Shaping a nanobody against an EthD domain

How does a nanobody grip a surface where greasy side chains, charged groups and exposed backbone lie side by side? That is the problem posed by this site, spread over the helices, strands and a loop of an EthD domain-containing protein from Dothideomycetes. Every structure and outcome here is a prediction, with no binding measurement behind it.

The target sequence: MAGAQVIVAYPRNKDSTFNKEYYLSTHMPLVAKYWKKHGLKSYAVTELQADAPYSYSVVMEFESYEGWGAAGGDANTKEVMEDIKNFSNEHPVLLHGNVIGRETV

The starting nanobody: EVQLVESGGGVVQPGGSLRLSCAASGFPFNIAITYWYRQAAGIERELIASIAMGDITKYVDSVKGRFTISRDNSENTMYLQMNSLRAEDTGLYYCAARRNGYWDPPSESDIEYWGQGTLVTVSS

Backbone model:
Amino acid sequence: MAGAQVIVAYPRNKDSTFNKEYYLSTHMPLVAKYWKKHGLKSYAVTELQADAPYSYSVVMEFESYEGWGAAGGDANTKEVMEDIKNFSNEHPVLLHGNVIGRETV
Amino acid sequence: EVQLVESGGGVVQPGGSLRLSCAASGFPFNIAITYWYRQAAGIERELIASIAMGDITKYVDSVKGRFTISRDNSENTMYLQMNSLRAEDTGLYYCAARRNGYWDPPSESDIEYWGQGTLVTVSS
Repeated sequence: MAGAQVIVAYPRNKDSTFNKEYYLSTHMPLVAKYWKKHGLKSYAVTELQADAPYSYSVVMEFESYEGWGAAGGDANTKEVMEDIKNFSNEHPVLLHGNVIGRETV
Repeated sequence: EVQLVESGGGVVQPGGSLRLSCAASGFPFNIAITYWYRQAAGIERELIASIAMGDITKYVDSVKGRFTISRDNSENTMYLQMNSLRAEDTGLYYCAARRNGYWDPPSESDIEYWGQGTLVTVSS
């Protein structure tokens, strides 16, 4: 099935902090609570290798790009965005697009 | 193709009000950060307001309390309500957009799409 993918990556700088326990136990469950109705199907959080320019990332799978758009327009999305300060002192990079290929090998 | 089209500019007396609109096609505003910029004669274009995912707004000090940015995501349209207009508000007003959900003020090179502008003249 096609769909959309949303990727969030947190920069790694000298003074960067990231509370991974909060992210996994509080932030991502909050995201899922509000965006499931908009087609968020799954997410995978990665702790990146120490020499990478980003420390943590998440890949979110949405049923459709329209669903991702609806998530952006949700009244509750303000709470999601304002929660970032509770686990990170960085401004993340946000990437999103339509999935144009999908296979299991 | 993405297009941003501003409207609502005009001539108004000091103390008056105008409402600017920016209609978008080919680009959904609700997953973007969108901005109003203005450019007075002889001055570099300046950011004046932004609205991001979750309808989170920011303003420069010179317009706080007088201007209100908003979006109607179902119409893919952004607005700027300008009240208590002053002569120094005269200029060309631009709609701008980027896909990144980053909240900090961008450099102009970070802006992906620009409108052509709508002229606001505040004169007695």

Numbering runs sequentially along each chain, without an antibody scheme. Each step is compared with the parent sequence, the best design so far.

Q: What does G54H do in the binder's CDR2?

A: It scores far below the parent sequence. Glycine only grazes target G72, T77 and K78, and with histidine the binder cannot be placed reliably. There may be no room for a side chain here.

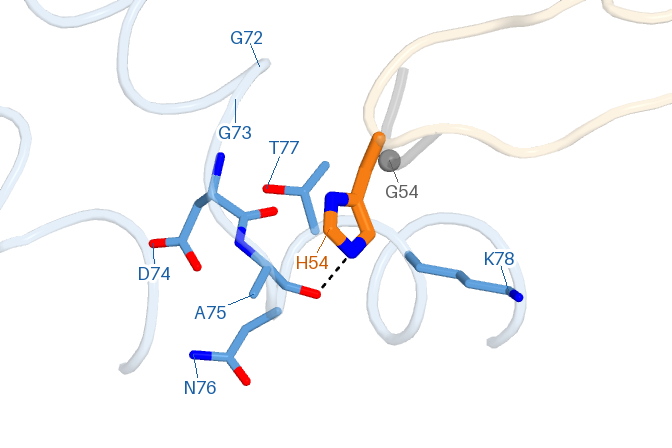
G54H beside target G72, T77 and K78, with the old side chain gray, the new one orange and target residues blue. Throughout, dashed lines are the polar contacts of just the one model drawn; the text follows the consensus of the predictions, so the two can differ.

Q: What about Y102F, which removes a hydroxyl from CDR3?

A: This is a better predicted binder and becomes the parent sequence. Tyrosine rests against target H91, whereas phenylalanine reaches target V8, M81, P92 and L94. That hydrophobic pocket probably accepts the ring more readily with no hydroxyl to bury.

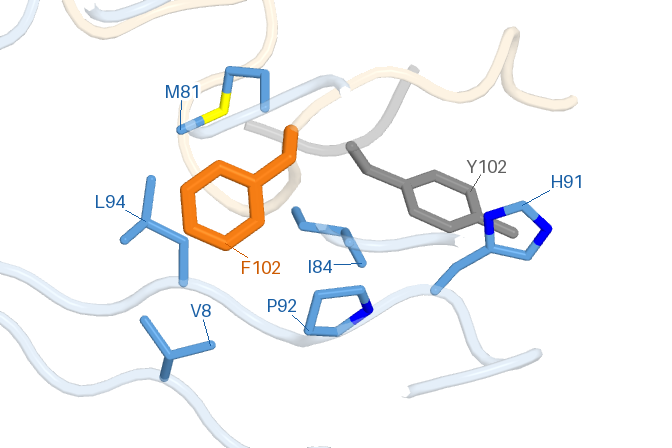
Y102F with target V8, M81, H91, P92 and L94.

Q: How does I56E, an acid in CDR2, fare?

A: It scores below the parent sequence. Isoleucine lies against target K78 and M81, while glutamate finds no lasting partner, even with that lysine nearby. Binder I31 picks up target H96, but the lost nonpolar contact seems to matter more.

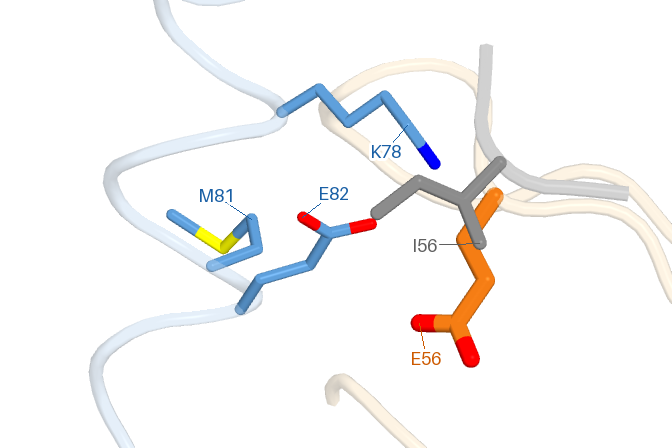
I56E with target K78, M81 and E82.

Q: What happens when G54N/F102I changes CDR2 and CDR3 together?

A: The result is a far poorer predicted binder. Glycine's light touch on the target helices and phenylalanine's seat in the pocket give way to an uncertain placement, so neither mutation can be blamed alone.

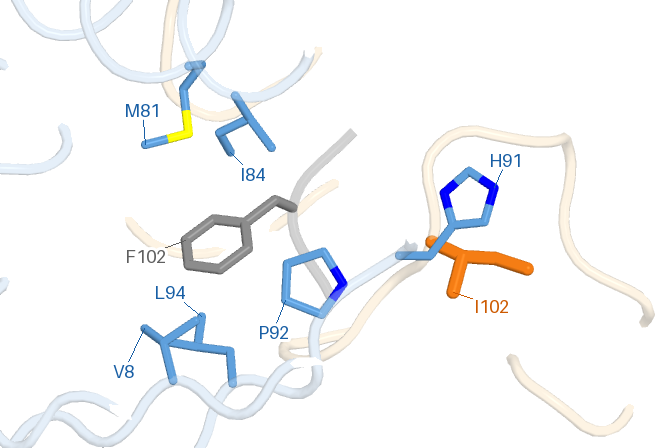
F102I, overlaid on the earlier pose, with target V8, M81, P92 and L94.

Q: Does W103Y, a smaller aromatic in CDR3, make a difference?

A: It scores about level, and tryptophan stays. Tryptophan touches target I84 and H91, tyrosine only I84, which suggests that the larger ring's contact with H91 adds little.

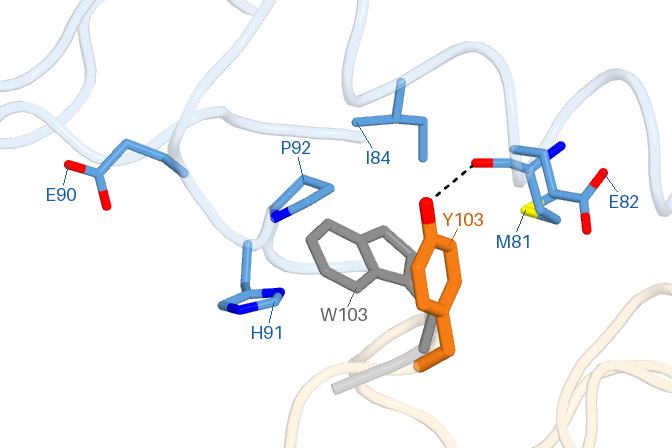
W103Y with target I84 and H91.

Q: Where does G54F/F102L land?

A: Far below the parent sequence. With a ring replacing glycine by the target helices and leucine replacing the pocket phenylalanine, no trustworthy arrangement emerges. Every replacement of binder G54 has ended this way, which points toward crowding there.

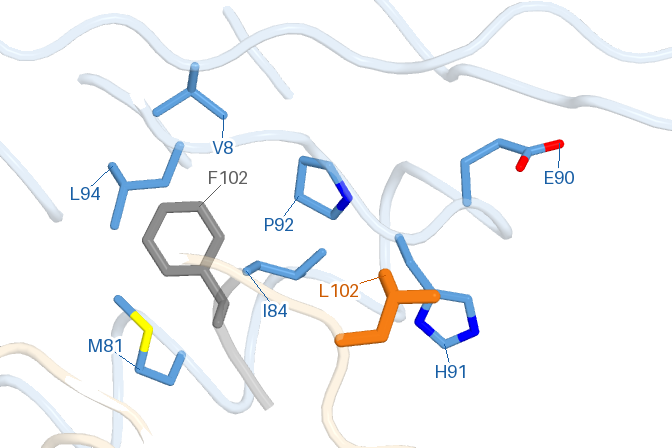
F102L, overlaid on the earlier pose, with target V8, M81, P92 and L94.

Q: And F102L/W103T, which shrinks neighbouring CDR3 side chains?

A: It scores above the parent sequence, and both mutations carry forward. Leucine keeps phenylalanine's contacts with target V8, M81, P92 and L94. Threonine trades tryptophan's packing against target I84 and H91 for a hydrogen bond to H91, while binder D104 lets go of that histidine. The credit cannot be divided, but leucine's fit here casts further suspicion on G54F in the previous step.

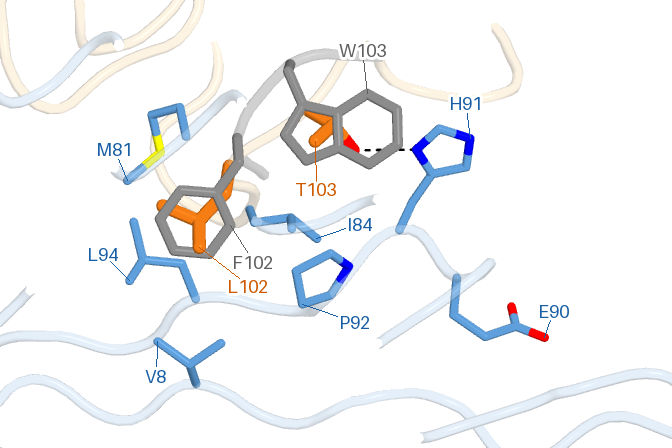
F102L/W103T with target V8, M81, I84, H91, P92 and L94.

Q: What comes of P106S, further along CDR3?

A: Predicted binding is much the same, and proline remains. Neither residue holds a steady contact with the target in this setting.

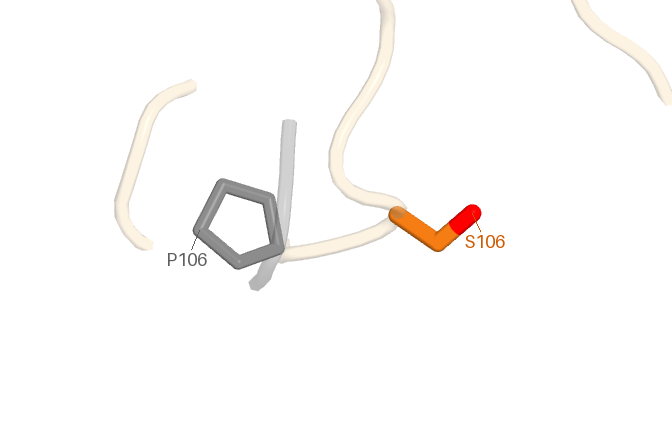
P106S, with the old binder overlaid on the new pose and no target residue near enough to draw.

Q: How do the larger side chains of I31Y/G101R fare in CDR1 and CDR3?

A: They roughly tie with the parent sequence and are not kept. Binder I31 touches target Y65, W68 and G69; tyrosine hydrogen-bonds to Y65, keeps the other two and adds target H96. Binder G101 skims target P92 and L94, whereas arginine bonds to the backbone of target H91 and leans on V93. Binder L102 also gains a backbone hydrogen bond with target P92. The contacts do not explain why all this brings no gain.

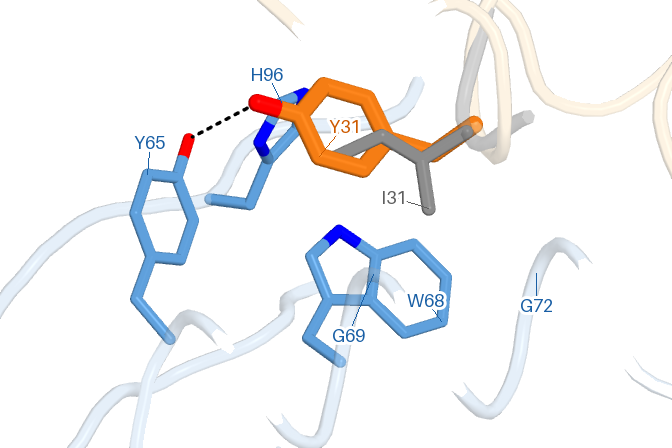
I31Y with target Y65, W68, G69 and H96.

Q: What does I31L/R99H do in the same loops?

A: It gives a poorer predicted binder. Leucine retains isoleucine's partners and adds target H96. Binder R99's backbone hydrogen bond to H96 disappears, histidine merely brushing target L94 and H96, and binder M53 loses target W35. The missing bond is a plausible cause, though the mutations are not tested separately.

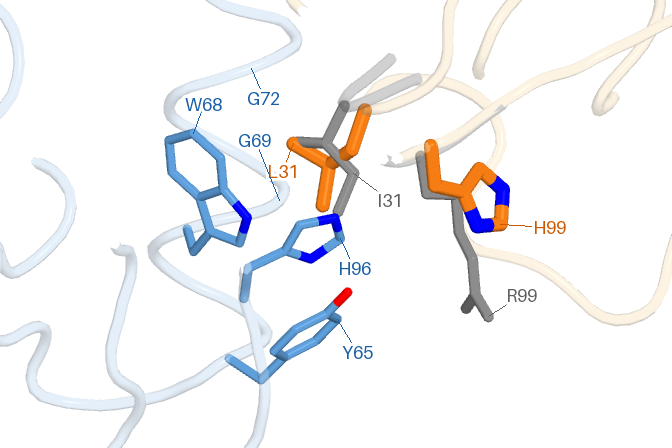
I31L/R99H with target Y65, W68, G69 and H96.

Q: Suppose CDR3 takes G101I by itself?

A: It scores above the parent sequence and replaces it. Where glycine hardly meets target P92 and L94, isoleucine lies against target H91. Binder P106 also reaches H91, binder I31 reaches target H96, and binder L102 pairs its backbone with target P92, although binder I56 loses target K78. A branched residue is stiffer than glycine and may steady the loop against the target.

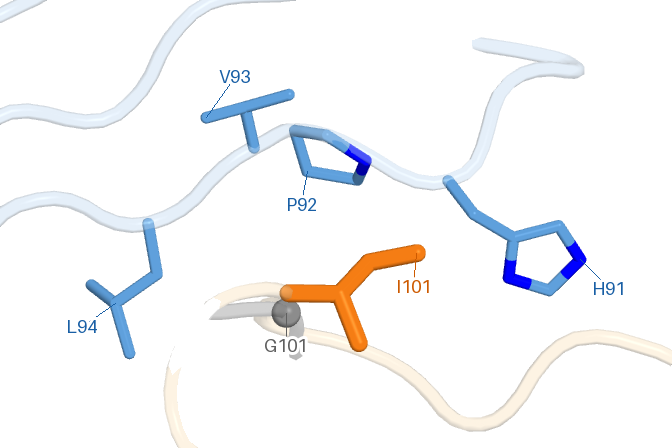
G101I with target H91, P92, V93 and L94.

Q: What about R98N, at the base of CDR3?

A: This is a much poorer predicted binder. Neither arginine nor asparagine has a steady target contact, yet binder I101, P105 and P106 all come away from target H91, while binder I56 regains target K78. Arginine may support the loop's shape from within the nanobody.

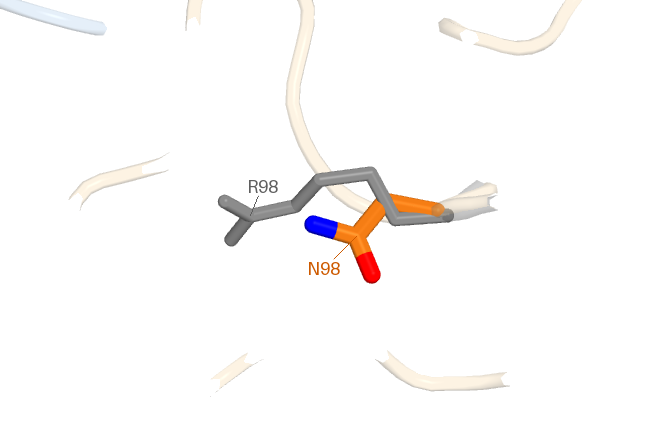
R98N, with no target residue near enough to draw.

Q: How does L102F/P106S compare?

A: It falls far below the parent sequence. Phenylalanine keeps leucine's pocket contacts and backbone bond and adds target I84. Serine gives up proline's contact with target H91, though binder T103 now packs there. In CDR1, P28 loses target Y65 and I31 loses target H96, hinting that the whole binder shifts.

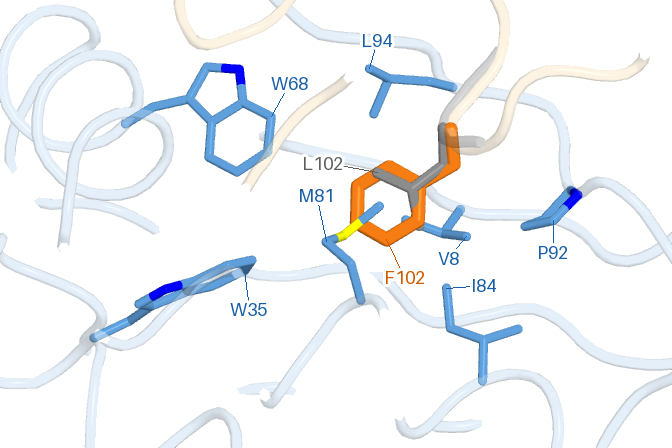
L102F with target V8, M81, I84, P92 and L94.

Q: And L102F alone?

A: It too scores far below. The ring keeps target M81, P92 and L94 but exchanges V8 for W68, and the backbone bond to P92 is lost. Binder I31 leaves target H96 and binder P106 leaves target H91, while binder I56 regains target K78. Phenylalanine beat tyrosine earlier, but in the present loop the smaller leucine apparently fits with less disturbance.

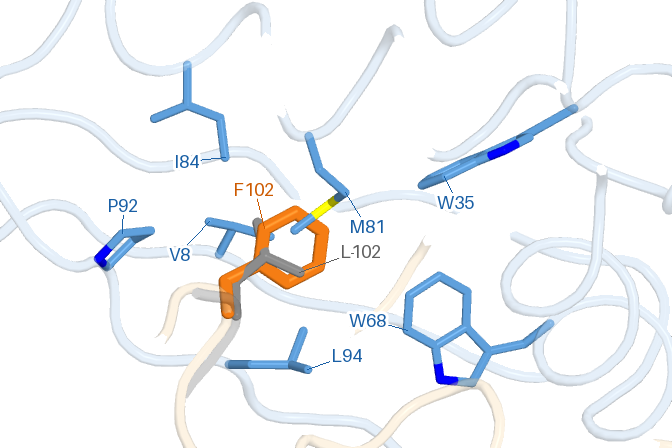
L102F with target V8, W68, M81, P92 and L94.

Q: What does N30Q, a longer amide in CDR1, change?

A: It scores about the same, so asparagine stays. Both lie over target G72 and G73. Glutamine also touches target G69 and bonds to its backbone, perhaps only replacing a bond to water.

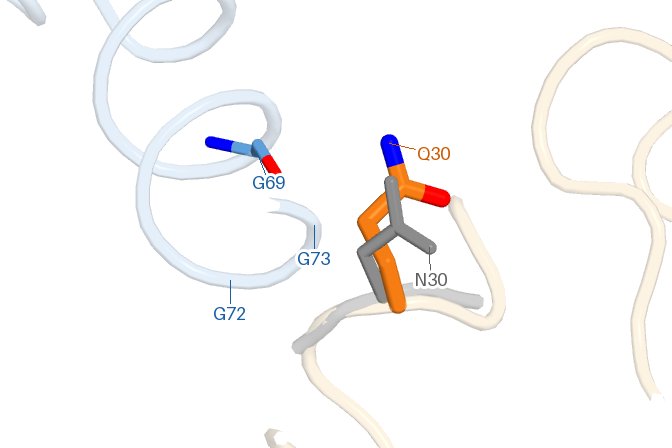
N30Q with target G69, G72 and G73.

Q: What follows from P28T/L102F, in CDR1 and CDR3?

A: A far poorer predicted binder. Threonine loses proline's contact with target Y65, and phenylalanine leaves the pocket for target V93 and L95. CDR3 seems to slip along the strand: binder I101 takes over N100's backbone pairing with target L94, and binder N100 meets target L95. Binder I101 and T103 both release target H91, while binder I56 gains target E82. Since L102F fares badly alone, the share due to P28T is unclear.

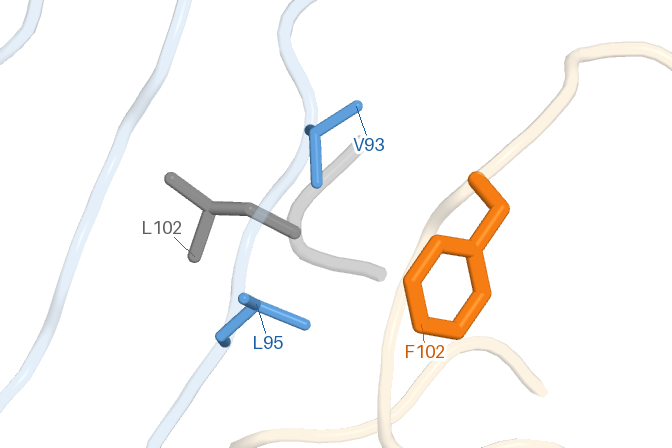
L102F with target V93 and L95, the old binder overlaid on the new pose.

The best design overall carries G101I/Y102L/W103T. It scores far above the starting nanobody, and its interface is predicted with confidence.

Its sequence: EVQLVESGGGVVQPGGSLRLSCAASGFPFNIAITYWYRQAAGIERELIASIAMGDITKYVDSVKGRFTISRDNSENTMYLQMNSLRAEDTGLYYCAARRNILTDPPSESDIEYWGQGTLVTVSS

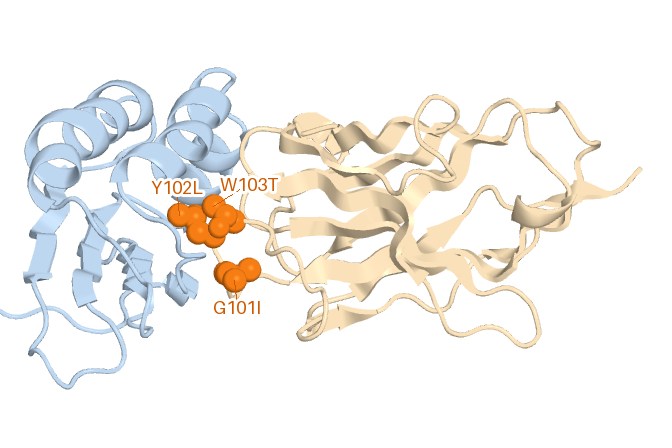
The final complex, target pale blue and binder pale orange, with side chains that differ from the start as orange spheres.

What does this target want? The predictions favor a CDR3 that hydrogen-bonds through its backbone, with binder R99, N100 and L102 meeting target H96, L94 and P92 respectively. They favor leucine at binder position 102 for the hydrophobic pocket, and a cradle for target H91 made of the binder's nonpolar I101, P105 and P106 and its small, polar T103. Along the target helices, the binder's nonpolar P28, I31, M53 and I56 supply the packing, with either amide serving at 30.

The predictions argue against replacing binder G54 or R98, putting an acid at 56, or returning a ring to 102 in the finished loop. Extra hydrogen bonds from CDR1 bring no evident gain in predicted binding; keeping CDR3 seated appears to matter more.